The target was a DUF6950 domain-containing protein.

Target sequence: MVRRDDWEARLGRFIADNRARPFEWGQHDCILMACAAVEAMTGFDAAKAYRGQYTDRAGSAKALRELGEGTLLKTVDAVFKRKPPSFAQRGDLVWFAGSVGVCMGAQGLFVGEERLADKAGLTMREGLIAIPRRDFVKAWAV

Starting binder sequence: NSDEPDPNATYIMRMIRDKNGKITKIRLSVVFPENEGLKESELPSIVATKSDDGTIRPFIPKGYFPDSLAEEALSLLQQ

Structure prediction before any mutation:
Amino acid sequence: MVRRDDWEARLGRFIADNRARPFEWGQHDCILMACAAVEAMTGFDAAKAYRGQYTDRAGSAKALRELGEGTLLKTVDAVFKRKPPSFAQRGDLVWFAGSVGVCMGAQGLFVGEERLADKAGLTMREGLIAIPRRDFVKAWAV
Amino acid sequence: NSDEPDPNATYIMRMIRDKNGKITKIRLSVVFPENEGLKESELPSIVATKSDDGTIRPFIPKGYFPDSLAEEALSLLQQ
Repeated sequence: MVRRDDWEARLGRFIADNRARPFEWGQHDCILMACAAVEAMTGFDAAKAYRGQYTDRAGSAKALRELGEGTLLKTVDAVFKRKPPSFAQRGDLVWFAGSVGVCMGAQGLFVGEERLADKAGLTMREGLIAIPRRDFVKAWAV
Repeated sequence: NSDEPDPNATYIMRMIRDKNGKITKIRLSVVFPENEGLKESELPSIVATKSDDGTIRPFIPKGYFPDSLAEEALSLLQQ
């Protein structure tokens, strides 16, 4: 698959549109977000067969067995080419904490939640959570 | 999803301590039958680190952990 000429602008719009979008199995989860970003950049939806096909974790696991390669990691490996995580570039896919996300340069974005604790108390934020590039465990070229 | 632990899940807690014994990082991972054999770095995990200024910036993957378990794990950093 090949990036469109305006992939940077399309990725930027995708992130802005989805920054606070809440997690939802089968609609907006880690791989479906990552593949939607790839679709924004390339026009190709690698997750087309999965969208709307499951509503919980057990259903997602069944979908990976039936439509993928058994696990999330093996399924991503079957579609995208591995590269060293230190070579991840903006728009590449990255792995952290069992999840796939999108590299933005110094950080990767992952569907999830963060709970910030400080002197004022506990604050929760859901959406695309930023993870520093030094924490990437795996990467794939897009 | 449920606030109760999944009966098919195994939860693994790892804590990193500083020289004074204070917890500065936690990793709470979950193993299901479909991902047995994956390395800890490949498992769905809550990862949280306490900065020098006392700020905690956790990452919580949605859909894998009951809220009460996530709260209990993060409370270890606030001790």

All structures and binding outcomes described here came from a structure prediction model, not from measurement.

The first step made the edit I56V in the binder's fourth strand, where Ile56 only grazed the target's Arg115. Predicted affinity was essentially unchanged, and the starting design remained the best design so far. Valine grazed the same residue, so the missing methyl group had probably contributed little.

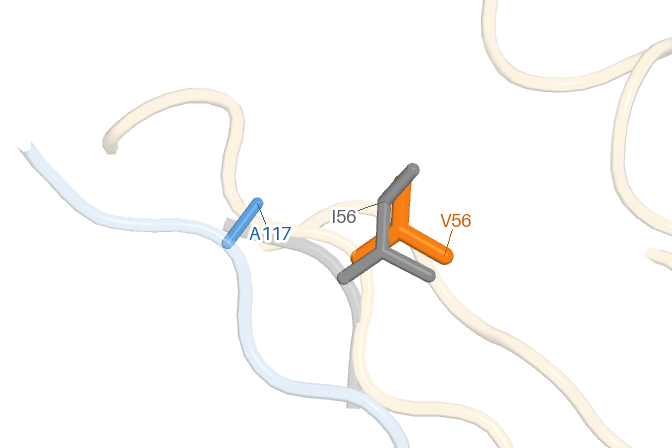
The I56V edit near the target's Ala117, with the old side chain in gray, the new one in orange and target residues in blue. The close-ups each come from a single predicted structure, whose polar contacts are dashed; the discussion ignores those that don't recur across predictions.

Next came N1P at the binder's amino terminus, where Asn1 had no lasting contact with the target. The predicted effect was neutral, and the edit was dropped. Proline also stayed out of steady contact.

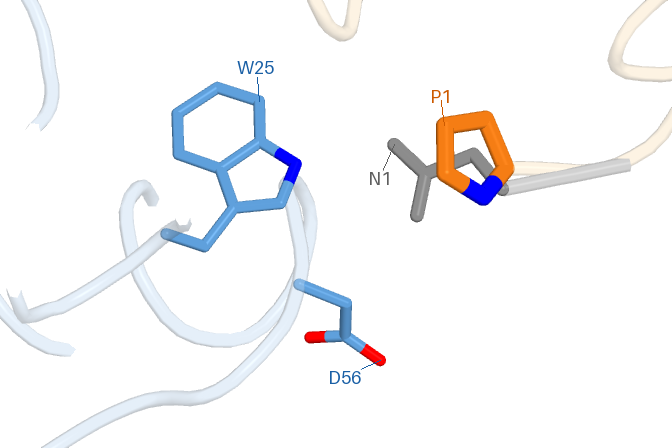
The N1P edit, with the target's Trp25 and Asp56.

G54D added an acidic side chain to the fourth strand, at a glycine that did not consistently touch the target. The design came out level in the prediction and was set aside. The aspartate merely brushed the target's Ala117, which offered no charge to pair with.

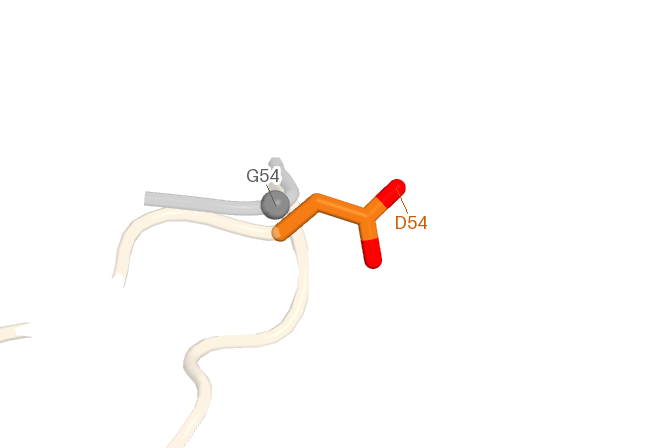
The G54D edit, with no target residue near enough to be drawn.

The fourth step combined two loop edits, E34F and L43N. The binder's Glu34 had formed a salt bridge with the target's Arg57 and rested against its Ala61, while Leu43 had made a backbone hydrogen bond with the target's Gly98. Predicted affinity decreased sharply, and both edits were discarded. The model could no longer place the binder with confidence. Removing the acid that paired with arginine was a plausible cause, but the two edits could not be judged separately.

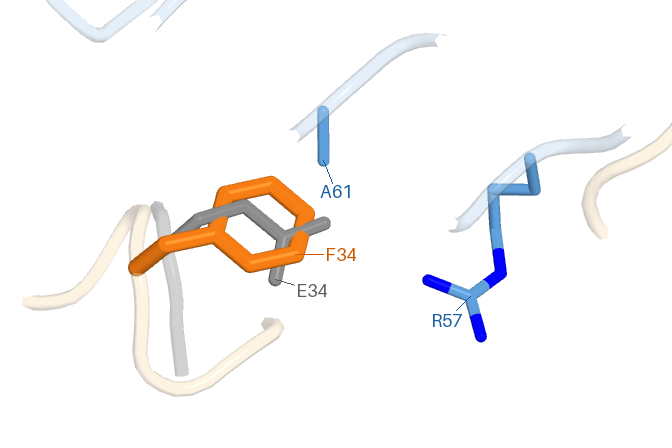
The E34F edit, with the target's Arg57 and Ala61.

N1G returned to the binder's Asn1, which lacked a steady partner. The model saw no real difference in binding, and asparagine stayed. Glycine, like proline, made no lasting contact, suggesting that the terminus mattered little to the interface.

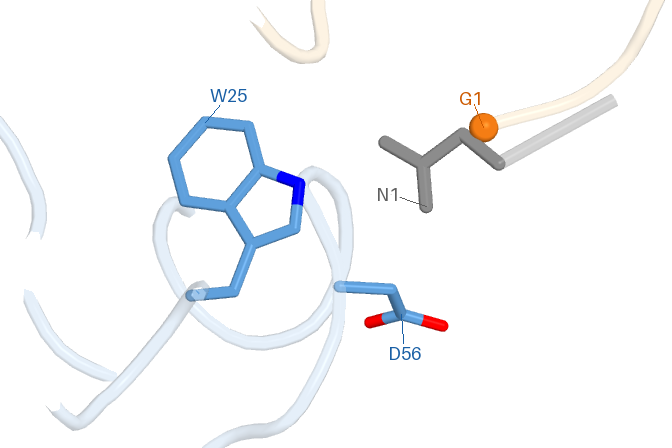
The N1G edit, with the target's Trp25 and Asp56.

E34D shortened the binder glutamate that paired with the target's Arg57 and lay against its Ala61. This edit was predicted to improve binding and became part of the best design so far. Asp34 kept both interactions, while the binder's Asp6 lost its own salt bridge to that arginine. The contacts alone did not explain the gain, although a shorter acid may give up less freedom of movement on forming the same ion pair.

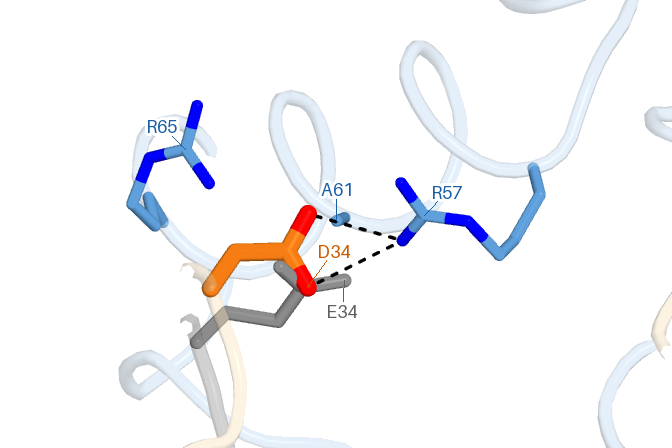
The E34D edit, with the target's Arg57, Ala61 and Arg65.

I60T put a smaller, polar residue in the fourth strand. The binder's Ile60 had hydrogen-bonded backbone to backbone with the target's Glu113 and packed against both Glu113 and Arg115. The predicted effect was strongly negative, so isoleucine was retained. Thr60 held no steady contact, the binder shifted position, and salt bridges broke between its Arg57 and the target's Glu114 and between its Glu71 and the target's Arg115. A hydrophobic side chain lying along the carbon stems of the charged target residues probably helped hold the strands together.

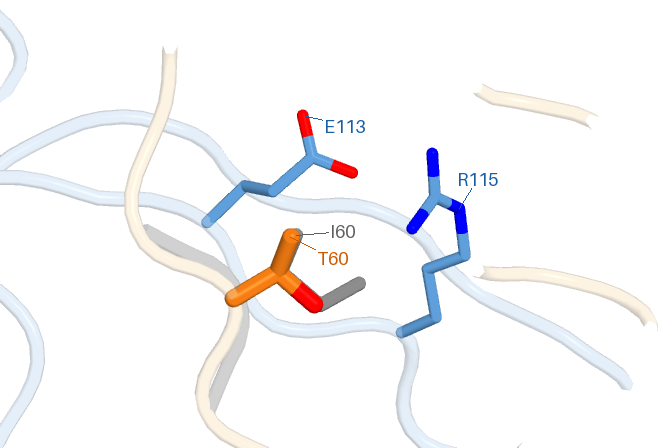
The I60T edit, with the target's Glu113 and Arg115.

The eighth step introduced N35D and S41D in a binder loop. Asn35 had had no regular partner, and Ser41 had only skimmed the target's Trp95 and Gly98. The pair came out ahead in the prediction, and both edits were carried forward. Asp35 formed a salt bridge with the target's Arg57, while Asp41 formed one with its Lys138 and a backbone hydrogen bond to its Trp95. The binder's Asp34 left the target's Ala61 and gained a backbone hydrogen bond to its Arg65. Added negative charge probably suited these basic residues, though neither edit could be credited alone.

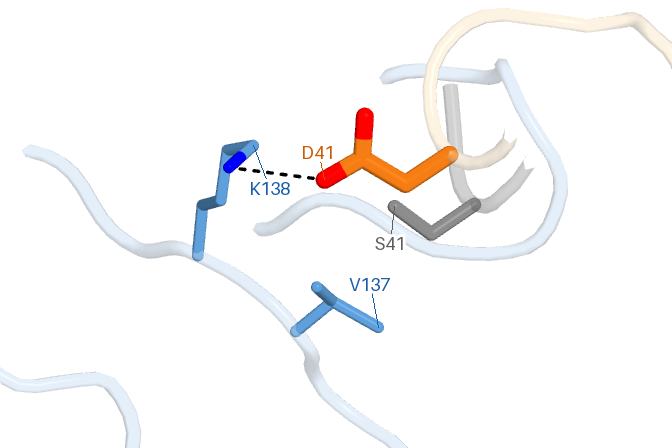
The S41D edit, with the target's Val137 and Lys138.

F59V removed an aromatic ring from the fourth strand, where the binder's Phe59 sat in a hydrophobic patch formed by the target's Phe96, Ala97, Phe110, Ile129 and Ile131. By the model, this design was less likely to bind, and it was rejected. Valine no longer reached Ala97 or Phe110, and contacts around the binder's acidic loop rearranged. The smaller side chain probably left the patch underfilled.

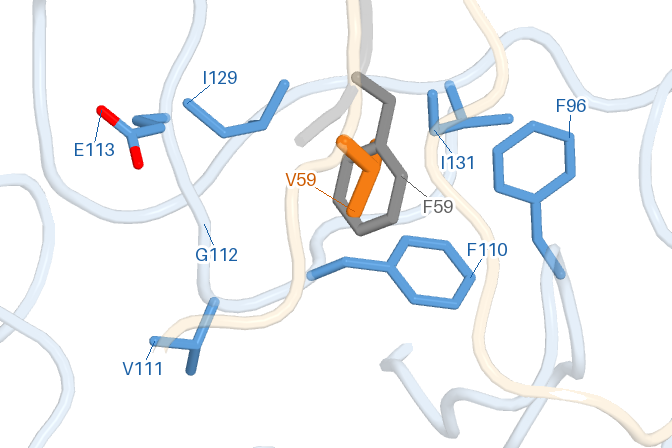
The F59V edit, with target residues including Phe96, Phe110, Ile129 and Ile131.

E42I replaced a binder loop glutamate that packed against the target's Leu73. It was predicted to impair binding severely and was not kept. Ile42 touched both Leu73 and the target's Trp95, but the binder's Asp35 lost its salt bridge to the target's Arg57 and its Leu38 came away from the target's Thr71, while other loop contacts formed. Isoleucine branches close to the backbone and may have strained the loop, although the contacts did not clearly account for so large a loss.

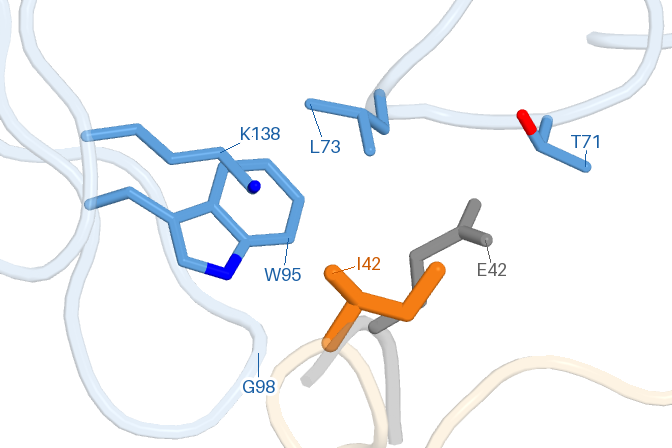
The E42I edit, with target residues including Thr71, Leu73 and Trp95.

F32L altered a binder loop residue whose ring lay against the target's Arg57. The design fell far behind in the prediction, and Phe32 stayed. Leucine still touched the arginine, but the binder's Asp34 and Asp35 both lost their salt bridges to it. Asp34 paired with the target's Arg65 instead, and the binder's Asp6 took up the target's Arg57. An aromatic face can attract arginine's flat, positive end, so the ring may have held that side chain where the loop's acids could reach it.

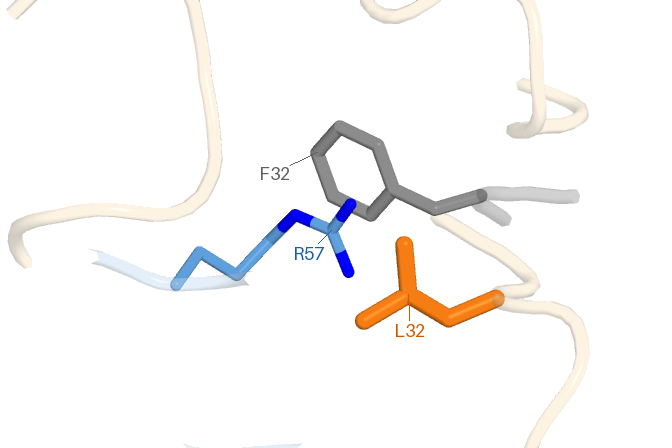
The F32L edit, with the target's Arg57.

The twelfth step was P58M, in the fourth strand, where the binder's Pro58 made only glancing contact with the target's Glu113, Glu114 and Arg115. Predicted affinity increased greatly, and this became the best design so far. Met58 packed against Arg115 and formed a backbone hydrogen bond with it. Further along, the binder's Ile56 gained a backbone hydrogen bond with the target's Ala117, and its Thr55 and Arg57 settled against the target's Asp118 and Glu114, respectively. The binder's Glu71 lost its salt bridge to the target's Arg115. Proline has no backbone NH and fits poorly in a sheet, so removing it probably let the two strands pair over a longer stretch.

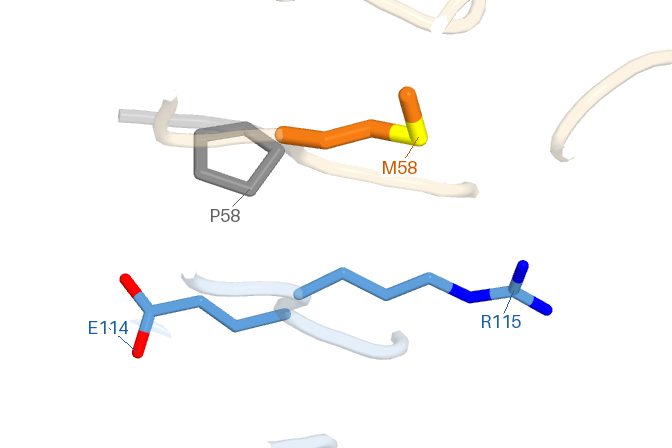
The P58M edit, with the target's Glu114 and Arg115.

E42W revisited the binder glutamate resting on the target's Leu73. Predicted binding held steady, and the edit was not adopted. Tryptophan kept the same contact. This suggested that neither lost charge nor added hydrophobicity explained the result with isoleucine, leaving its shape as the likelier cause.

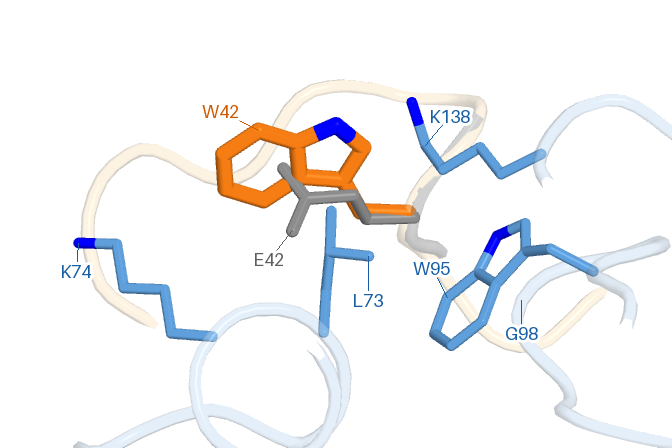
The E42W edit, with target residues including Leu73, Trp95 and Lys138.

F59Y added a hydroxyl to the binder ring seated among the target's Phe96, Ala97, Phe110, Ile129 and Ile131. The two designs tied in the prediction, and phenylalanine remained. Tyr59 preserved all the packing and added a hydrogen bond to the backbone of the target's Val111. That bond may only have repaid the cost of taking the hydroxyl out of water.

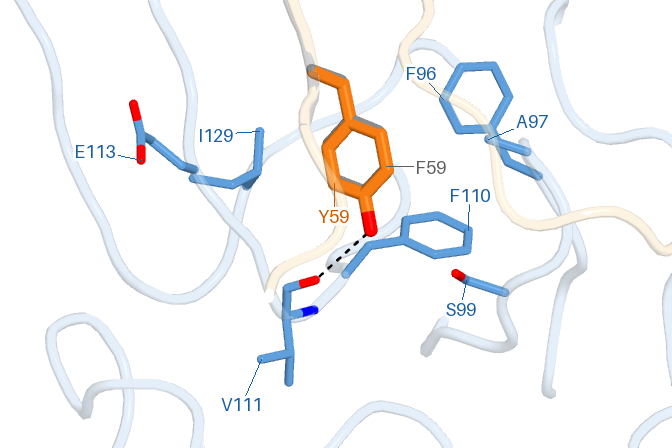
The F59Y edit, with target residues including Phe96, Phe110 and Val111.

The fifteenth step paired T55D with K62E. The binder's Thr55 had packed against the target's Leu116 and Asp118, while its Lys62 had lain against the target's Phe23 and Gly112 and formed a salt bridge with Glu113. The predicted effect was negligible, and neither edit was kept. Asp55 touched only Asp118. Glu62 retained the packing but brought its negative charge close to the target's Glu113 and Glu126. The lysine's salt bridge therefore seemed dispensable, although the two edits might have offset each other.

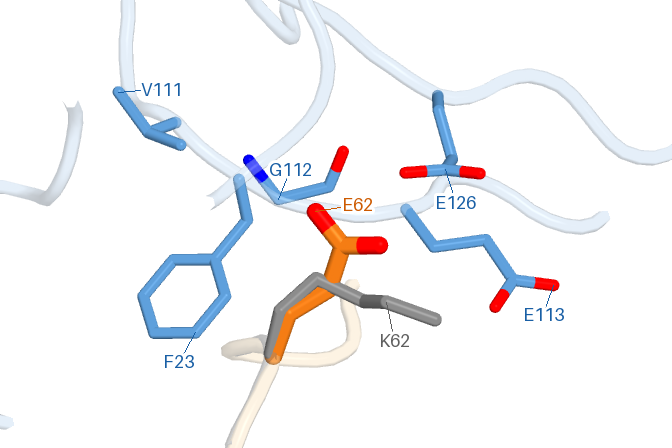
The K62E edit, with target residues including Phe23, Glu113 and Glu126.

A70K lengthened a residue in the binder's helix that had scarcely reached the target's Arg115. Predicted affinity stayed about the same, so alanine was retained. Lys70 formed a salt bridge with the target's Glu113 but also pressed against the like-charged Arg115, which lost its salt bridge to the binder's Asp67. The gains and losses probably cancelled.

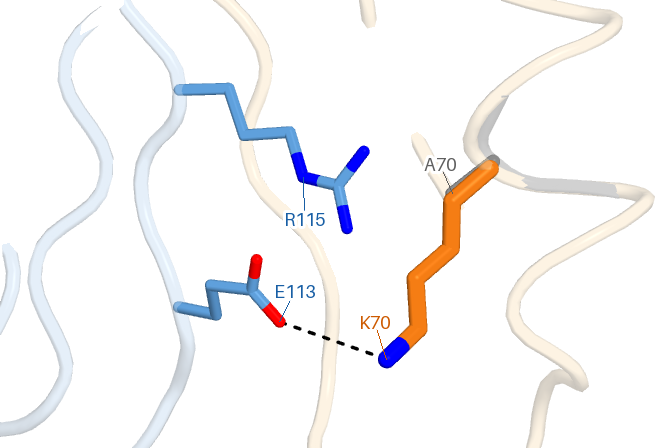
The A70K edit, with the target's Glu113 and Arg115.

R57Y changed the binder's own Arg57, which packed against the target's Glu114 and Leu116 and formed a salt bridge with the former. The design was about as likely to bind, by the model, and was set aside. Tyr57 kept the packing and hydrogen-bonded to Glu114 and to the backbone of the target's Ala130. A large side chain able to donate hydrogen bonds apparently served without a positive charge.

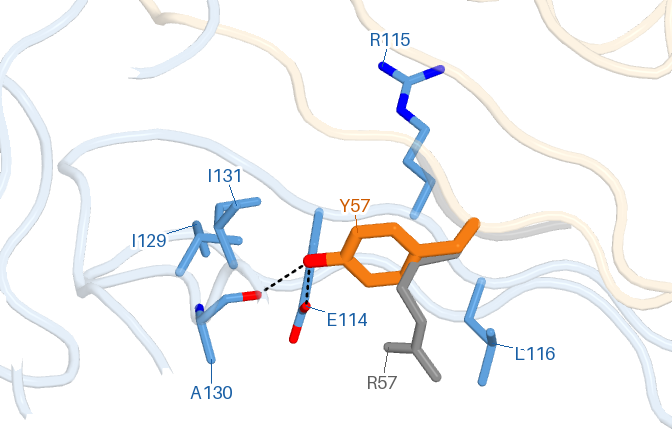
The R57Y edit, with target residues including Glu114, Leu116 and Ala130.

I60L swapped in an isomer of the binder's Ile60, which was backbone-bonded to the target's Glu113 and packed against Glu113 and Arg115. The prediction showed no appreciable change in binding, and isoleucine stayed. Leucine lost touch with Arg115 but kept the bond and the packing with Glu113. Set beside threonine, this suggested that hydrophobic bulk mattered more here than exact shape.

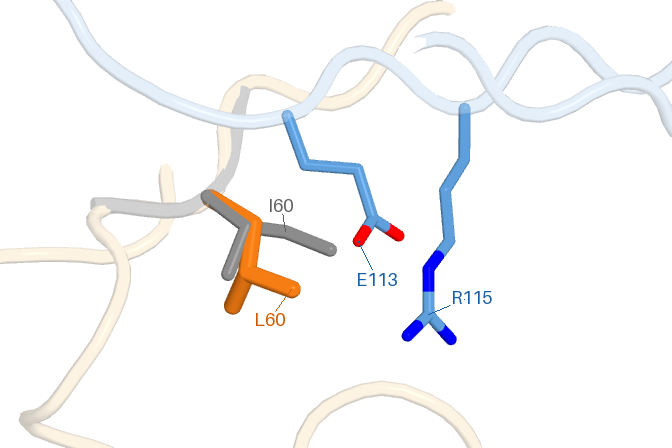
The I60L edit, with the target's Glu113 and Arg115.

I56W enlarged the binder's Ile56, by then hydrogen-bonded through its backbone to the target's Ala117. The edit was predicted to impair binding and was discarded. Trp56 kept that bond without adding packing, and the binder's Asp67 lost its salt bridge to the target's Arg115. Since valine had been tolerated in the starting design, the bulky ring may have disturbed its surroundings, though the contacts did not show how.

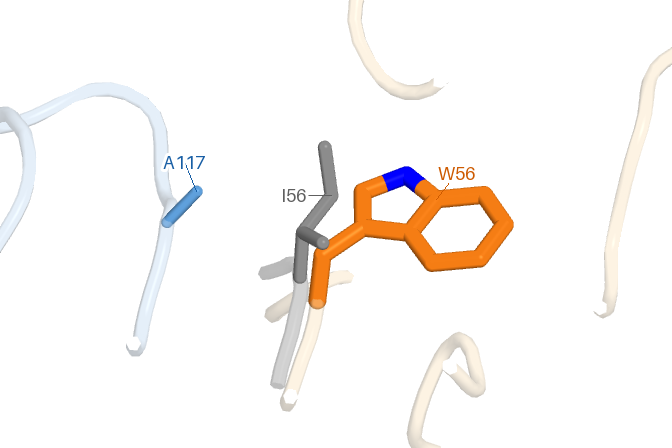
The I56W edit, with the target's Ala117.

The best design overall carried E34D, N35D, S41D and P58M. It came out far ahead of the starting design in the prediction, with a confidently modelled interface.

Final binder sequence: NSDEPDPNATYIMRMIRDKNGKITKIRLSVVFPDDEGLKEDELPSIVATKSDDGTIRMFIPKGYFPDSLAEEALSLLQQ

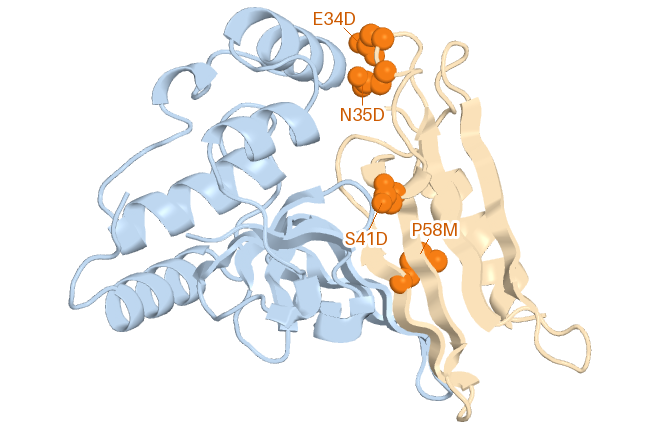
The whole final complex, with the target in pale blue, the binder in pale orange and the side chains that differ from the start as orange spheres.

Against this target, the predictions favored a binder strand whose backbone at positions 56, 58 and 60 paired with the target's Ala117, Arg115 and Glu113. Along that strand they favored a modest aliphatic residue at 56, methionine over proline at 58, an aromatic ring at 59 to fill the patch around the target's Phe96 and Phe110, and isoleucine or leucine at 60. In the binder's loop, they favored phenylalanine at 32 and aspartate at 34 against the target's Arg57, along with the aspartate pair at 35 and 41. Of that pair, only Asp41 kept its salt bridge in the final model, to the target's Lys138.

The predictions argued against leucine at binder position 32, isoleucine at 42, tryptophan at 56, valine at 59 and threonine at 60, and against combining E34F with L43N. Edits at the amino terminus and at positions 54, 55, 57, 62 and 70 made little predicted difference, even when they added a salt bridge or hydrogen bond.